Tuning a minibinder against a HigA antidote protein

The surface we want to cover lies on a HigA family addiction module antidote protein from Corynebacterium. It is a hydrophobic patch formed by several helices, bordered by glutamates and by loops with exposed backbone. Our 82-residue minibinder lays two helices across it. Every structure and outcome here is computed rather than measured, with binding judged from models of the complex.

Here is the target: MLNSLTTTDFIDPVHPGEVLRLEFLDGFELSGQALAEAIHVPAEVVDDLVKERRGLDADLAIRLARFFSTTEAFWMNLQSNYDLRVGRKVLGDSINDIAPLESA

And here is the starting binder: NKKKERREELRIIIEQEIKEARKEMEIFKKSGGEEREELRKELRKRLKDIRILIRLAKLDDMDPEDLKEYREAAEEIEKALQ

Co-folded model of the target and the binder:
Amino acid sequence: MLNSLTTTDFIDPVHPGEVLRLEFLDGFELSGQALAEAIHVPAEVVDDLVKERRGLDADLAIRLARFFSTTEAFWMNLQSNYDLRVGRKVLGDSINDIAPLESA
Amino acid sequence: NKKKERREELRIIIEQEIKEARKEMEIFKKSGGEEREELRKELRKRLKDIRILIRLAKLDDMDPEDLKEYREAAEEIEKALQ
């Protein structure tokens, strides 16, 4: 049986869905379907998040924090840093074309 | 290399959580009543956050010296809650 996630993730940065899958679903032997029912979202919302096909918004962060007894910031920080890492990769060196106000 | 950026991401998040926990601990020390119990609940959630993040960082081969520092911070939080 081949796992589509081998030595690295599909995406270099830590995706909130990876954390949900590894530390929570696998850790508690909880299915994505059971989670979706428990937090009152469609099953595809959880499935897409676990497969890293969607990001995590505040609504979902609040639901996950309530259910798993984490802070809401735990989830939002994972998403925020993921977004920044992806954004930096997309921008690459082109960001250097913007001069900081103090040096402009 | 791929893990290097993941480790840095986790470092930022862990240090943010520890920073917030330390601010809350300072208020907690001076608080009473419902404010104290609310801060206790929040600090327990932060302790869980930090411990999860440390496990993720270990899986991404974070420097053992950094992991030791973060574990000590988690213990500091735990002691404050006792």

On the binder's first helix, R6 pairs with target E18, E9 hydrogen bonds to the backbone of target V14, and I13 rests against target N77, L78 and N81. On the second, I52, L53 and L56 together cover target V19, F24 and F74, flanked by D49 bonding to target T71 and R55 pairing with target E23. Each mutant is built on the best design so far, our baseline, and compared with it.

We begin with E5Q, E9P, I13E and K48M, and predicted binding is far weaker. The binder has no reliable placement, so we can only infer why: proline probably disrupts the first helix, while glutamate puts a charge where isoleucine was packed.

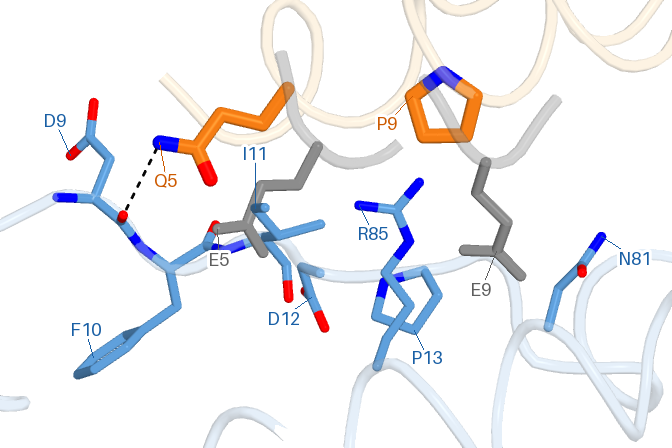
Binder E9P and E5Q near target D12, P13, N81 and R85, with old side chains gray, new ones orange and target residues blue. Only one of the repeated predictions is pictured each time, with dashes for its possible hydrogen bonds; some don't hold up in repeat predictions, and the text doesn't count them.

With E9Q, I52V and L59R, the modelled interaction gets stronger. Binder L59 had no lasting contact, whereas R59 lies against target L22 and forms a salt bridge with E23. Binder Q9 keeps the backbone bond and adds contact with target R85, and V52 keeps isoleucine's partners. The new charge pair plausibly helps, though nothing isolates it. All three mutations enter the baseline.

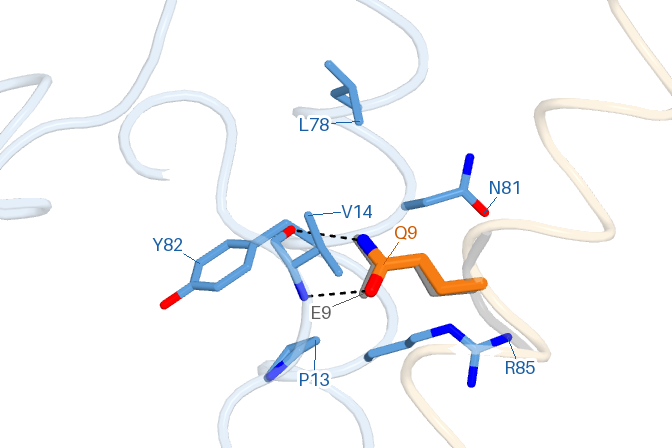
Binder E9Q beside target V14, N81 and R85.

Next come E5A, E17R and R59M, which leave predicted binding much weaker. Binder A5 gains a backbone hydrogen bond to target R85, and position 17 stays marginal. M59, however, only grazes target L22 and E23. Methionine is long but uncharged, so the lost salt bridge is a likely cost.

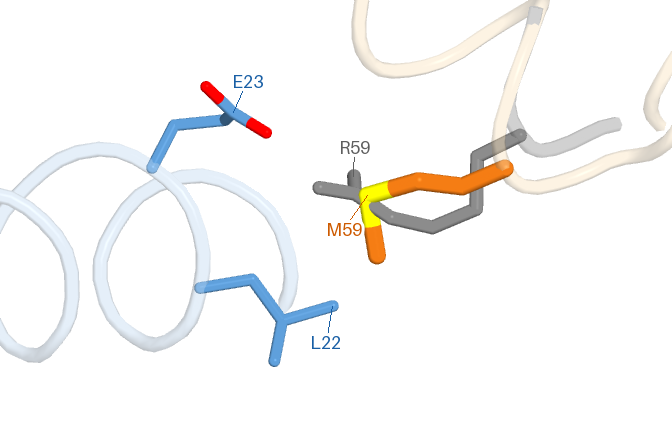
Binder R59M beside target L22 and E23.

Combining E8D, L10M and E17W weakens the modelled interaction sharply. Binder D8 is out of contact, M10 still meets target V14, and W17 now lies against target F74 and N77. Meanwhile binder I13 loses target N77 and L78, suggesting that the large ring displaces existing packing.

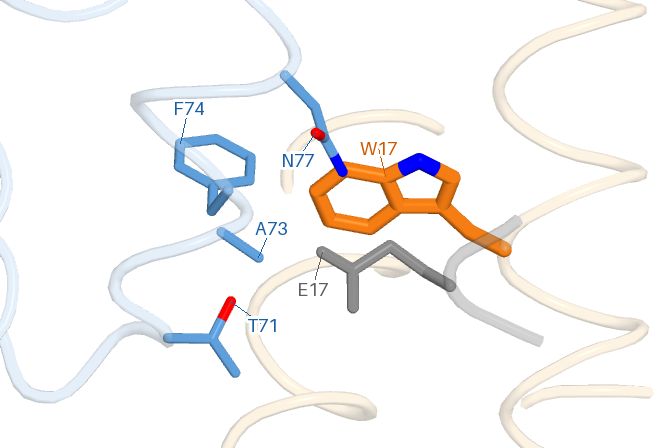
Binder E17W near target F74 and N77.

For E5D, R46K, R55I and L56Y, predicted binding is far weaker. Binder D5 gains a salt bridge to target R85, and Y56 spreads further than leucine, hydrogen bonding to target E18. But I55 cannot pair with target E23, and K46 scarcely reaches target T71. The lost charge, or tyrosine's bulk, may outweigh the added contacts.

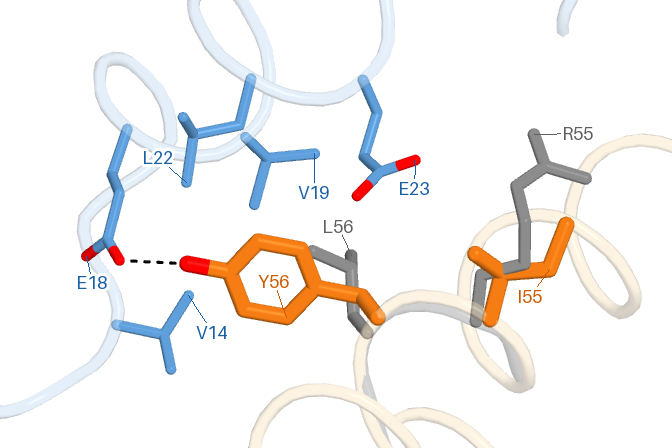
Binder L56Y and R55I against target E18, V19, L22 and E23.

The mutant carrying K2W, R6N, E42H and R46S has a much weaker modelled interaction. Binder R6 had bonded to both the backbone of target D12 and the side chain of E18; the short, neutral N6 sits by target R85 instead. W2 trades target I11 for F10, while H42 and S46 only brush target T71. Binder R59 also changes partners, so losing the R6 anchor may let the interface slip.

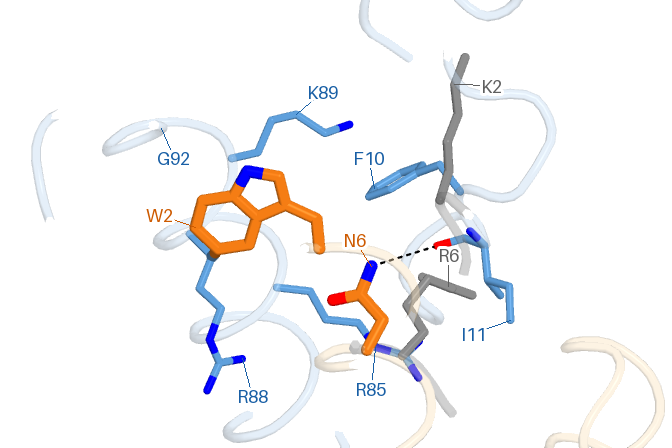
Binder R6N and K2W near target F10, I11 and R85, with the old binder laid onto the new pose.

Now take V52M, L53M, L56M and R59Q: predicted binding becomes much weaker. The three methionines keep their predecessors' partners, but Q59 gives up the salt bridge to target E23, and packing around target T71 thins. Those losses at either side of the hydrophobic patch offer a possible explanation.

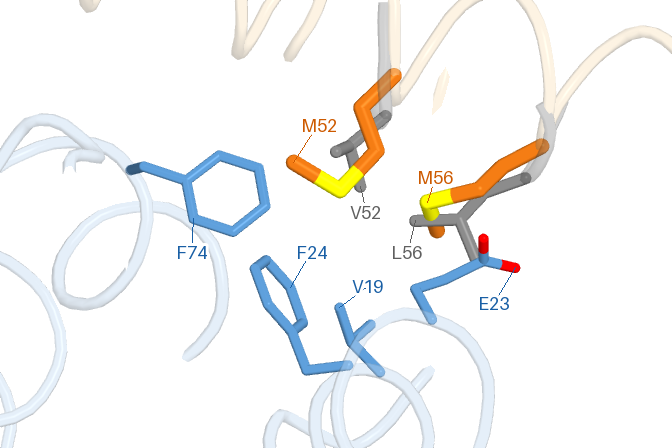
Binder V52M and L56M over target V19, E23, F24 and F74.

With K2Y, D49M and R59A, the modelled interaction gets far weaker. Binder Y2 still touches target I11. M49 finds hydrophobic neighbours but loses aspartate's hydrogen bonds to target T71, and A59 cannot reach target L22 or E23. The second helix seems to lose polar anchors on both sides of the patch.

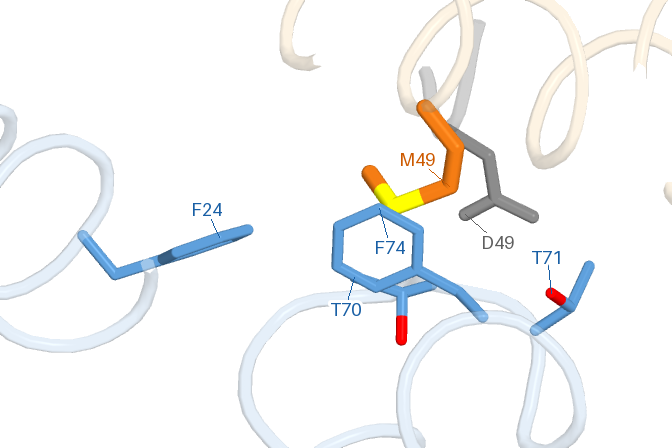
Binder D49M among target F24, T70, T71 and F74.

R6K, Q9N, D49E and L53W together make predicted binding much weaker, and the binder shifts. Binder E49 preserves the bonds to target T71, and W53 extends from target F74 to N77 and L78. But K6 loses arginine's contacts, and N9 bonds to target N81 instead of the V14 backbone. A loosened first helix is the likely trouble.

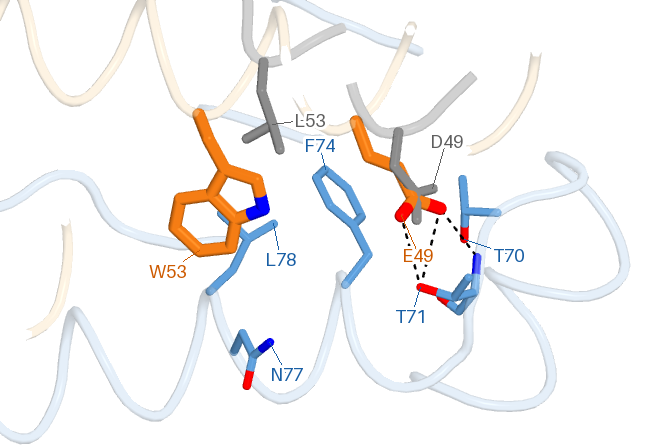
Binder D49E and L53W near target T71, F74, N77 and L78.

When we try I12V, E17Q and R46K, the modelled interaction is weaker. Binder positions 12 and 17 only skim the target, before and after. The clearer change is that positions 45 and 46 both stop packing against target T71, which may account for the decline.

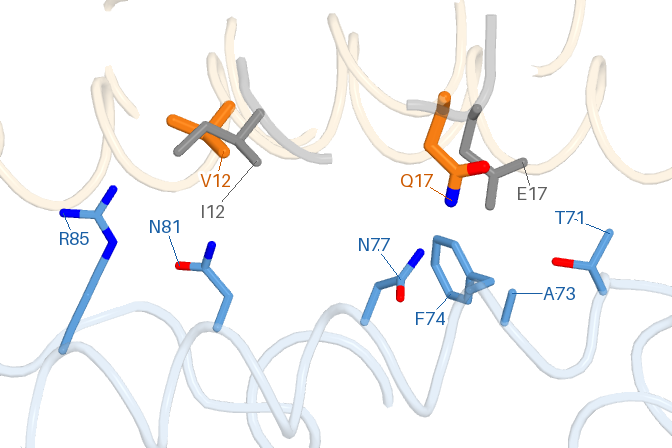
Binder E17Q and I12V facing target F74, N77, N81 and R85.

E17D, K48H and V52A give weaker predicted binding. Binder D17 is out of reach, and H48 moves a hydrogen bond from the backbone of target F68 to that of S69. A52 keeps target F74 but loses E23 and F24, so alanine is probably too small for this spot.

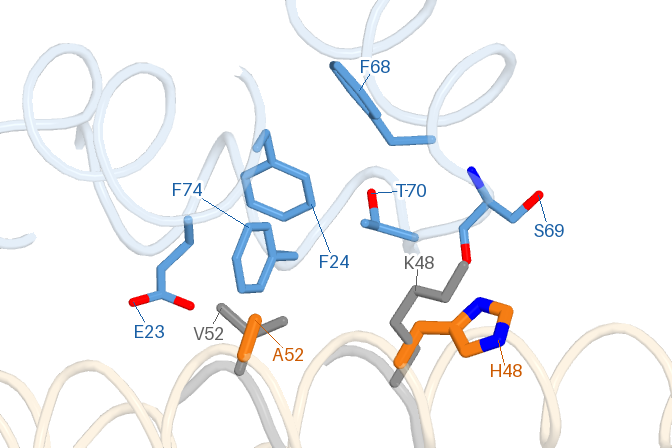
Binder V52A and K48H near target F24, F68, S69 and F74.

After I12S, R55Y, L56I and R59N, the modelled interaction is far weaker. Binder S12 stays peripheral, and I56 retains leucine's partners. Y55 and N59, though, remove both salt bridges to target E23. Tyrosine still leans on that glutamate, but contact appears to be a poor substitute for opposite charge.

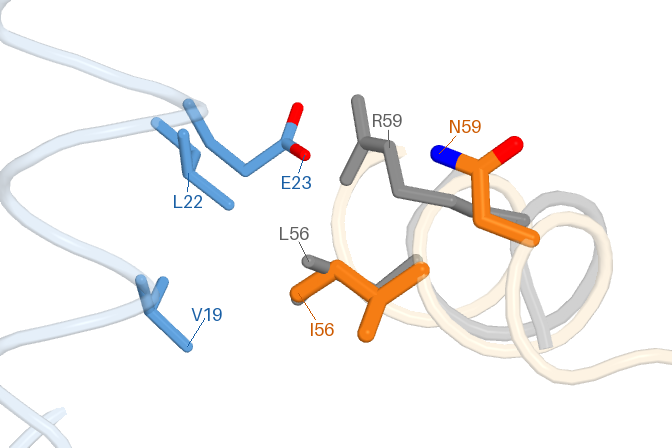
Binder L56I and R59N beside target V19, L22 and E23.

Next are I13M, R46K, D49E and L56M, and predicted binding is stronger. Binder M13 keeps isoleucine's partners, while K46 leaves the interface. E49 holds the hydrogen bonds to target T71 and also reaches T70, and M56 adds target E18 and L22 to V19 and E23. Binder K48 gains a backbone bond to target S69 as well. Longer side chains of similar chemistry seem to fit better, although we cannot divide the credit. All four mutations join the baseline.

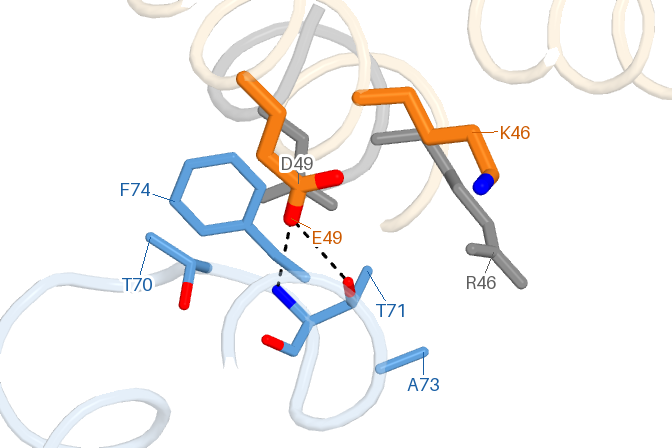
Binder D49E and R46K near target T70, T71 and F74.

On that baseline, I12V, K45Q, V52Y and R59F make the modelled interaction much weaker. Contacts at binder positions 12 and 45 hardly change. Y52 loses target F74, and F59 loses both target L22 and the E23 salt bridge. Neither ring appears able to do the job of the residue it replaces.

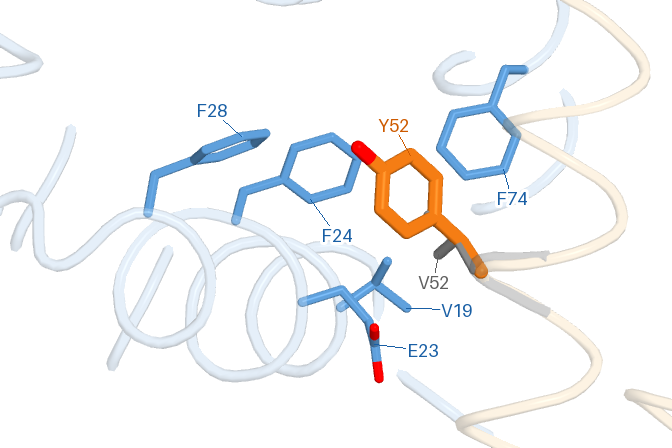
Binder V52Y near target E23, F24 and F74.

For L10P, K45V, L53M and R59K, predicted binding comes out far weaker. Binder K59 preserves the salt bridge and M53 adds target L78, but V45 loses target S69 and T71. P10 still touches target V14, yet binder R7 takes over several contacts from R6, suggesting that proline distorts the first helix.

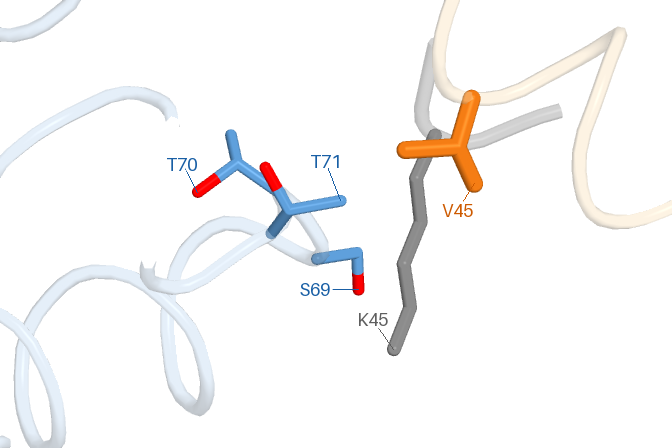
Binder K45V beside target S69, T70 and T71.

Introducing K2I, L53V and M56Y greatly weakens the modelled interaction. Binder I2 and V53 all but lose target I11 and F74, respectively. Y56 again hydrogen bonds to target E18, while binder R6 loses its bond to the target D12 backbone. Tyrosine may crowd this region, though it never appears as a lone mutation.

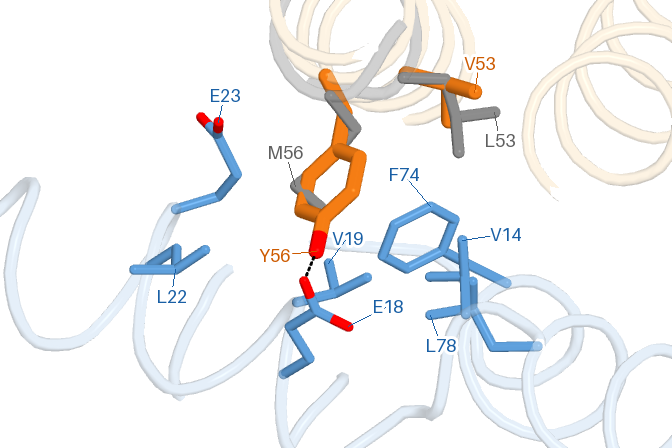
Binder M56Y and L53V among target V14, E18, V19 and F74.

With E42L, K46L, K48L and P64E, predicted binding is about the same, and the baseline stays. Binder positions 42, 46 and 64 have little or no contact either way. L48 gives up the hydrogen bonds to the backbone of target F68 and S69, which suggests that these are dispensable.

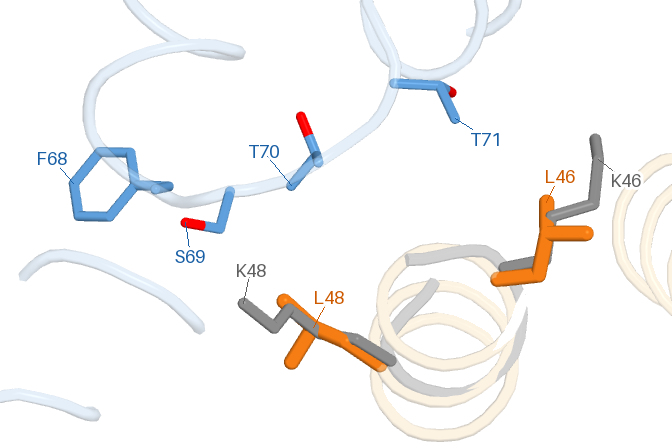
Binder K48L and K46L along target F68, S69, T70 and T71.

R6I, I12L, K45L and K48I leave the modelled interaction far weaker, with the binder in a different pose. Binder I6 loses arginine's whole network, L12 makes no lasting contact, L45 keeps only target S69, and I48 moves to target E23, F24 and F28. Since K48 could be replaced in the previous mutant, losing R6 is the more likely cause.

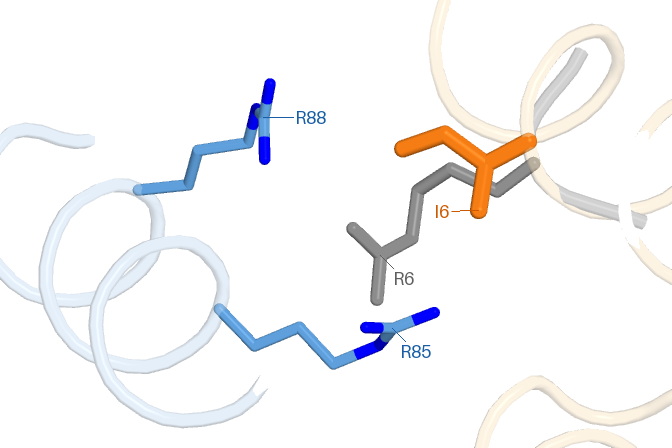
Binder R6I near target R85 and R88, with the old binder laid onto the new pose.

Under Q16G, E34K and I77V, the modelled interaction is essentially unchanged, so we keep the baseline. None of these binder positions holds the target before or after. Elsewhere, binder M13 loses target N81 and binder V52 loses target F74, with no evident cost.

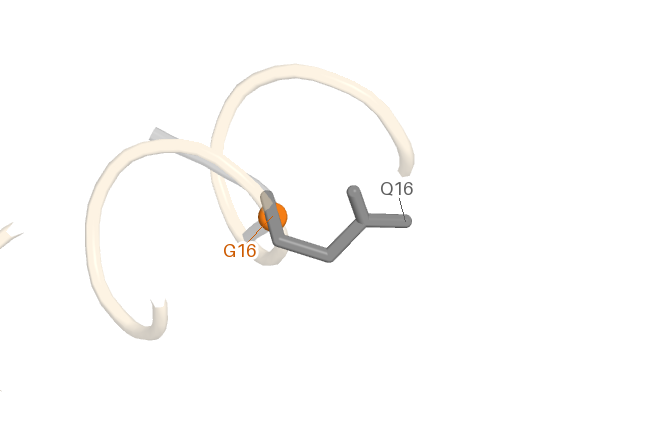
Binder Q16G, with no target residue close enough to draw.

The best design therefore carries E9Q, I13M, R46K, D49E, I52V, L56M and L59R. Its interface is modelled with confidence, and its predicted binding is far stronger than that of the starting binder.

Here is its sequence: NKKKERREQLRIMIEQEIKEARKEMEIFKKSGGEEREELRKELRKKLKEIRVLIRMAKRDDMDPEDLKEYREAAEEIEKALQ

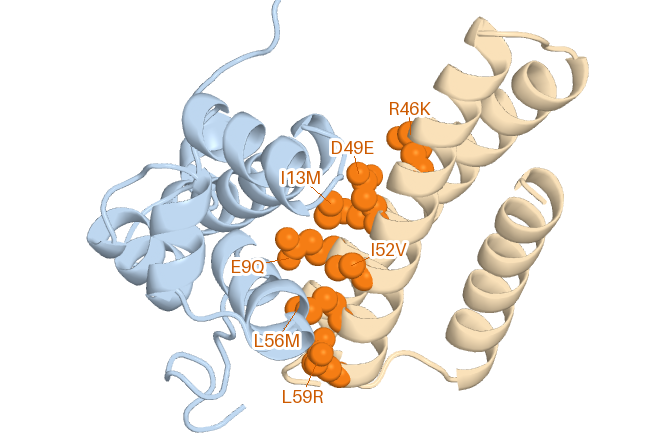
The whole final complex, with the target pale blue, the binder pale orange and side chains that differ from the start as orange spheres.

So what does this target want? Because the mutations came in groups, our answers are inferences. On the binder's first helix, the predictions favor arginine at 6, linking target E18 and the D12 backbone, and glutamine at 9, reaching the backbone of target V14. Leucine at 10 and methionine at 13 supply nonpolar packing against target V14 and L78.

On the second helix, they favor medium-sized hydrophobic side chains over target V19, F24 and F74: valine at 52, leucine at 53 and methionine at 56. To one side, they favor a carboxylate at 49 bonding to target T71, with lysine at 45 lying along the same loop. To the other, they favor positive charges at 55 and 59 around target E23. Binder positions 46 and 48 look more forgiving.

The predictions argue against proline in the first helix, replacing binder R6, removing the charge at 55 or 59, shrinking 52 or 53 further, and putting large aromatic rings at 52, 53 or 56. They favor extra reach when the polar anchors stay in place.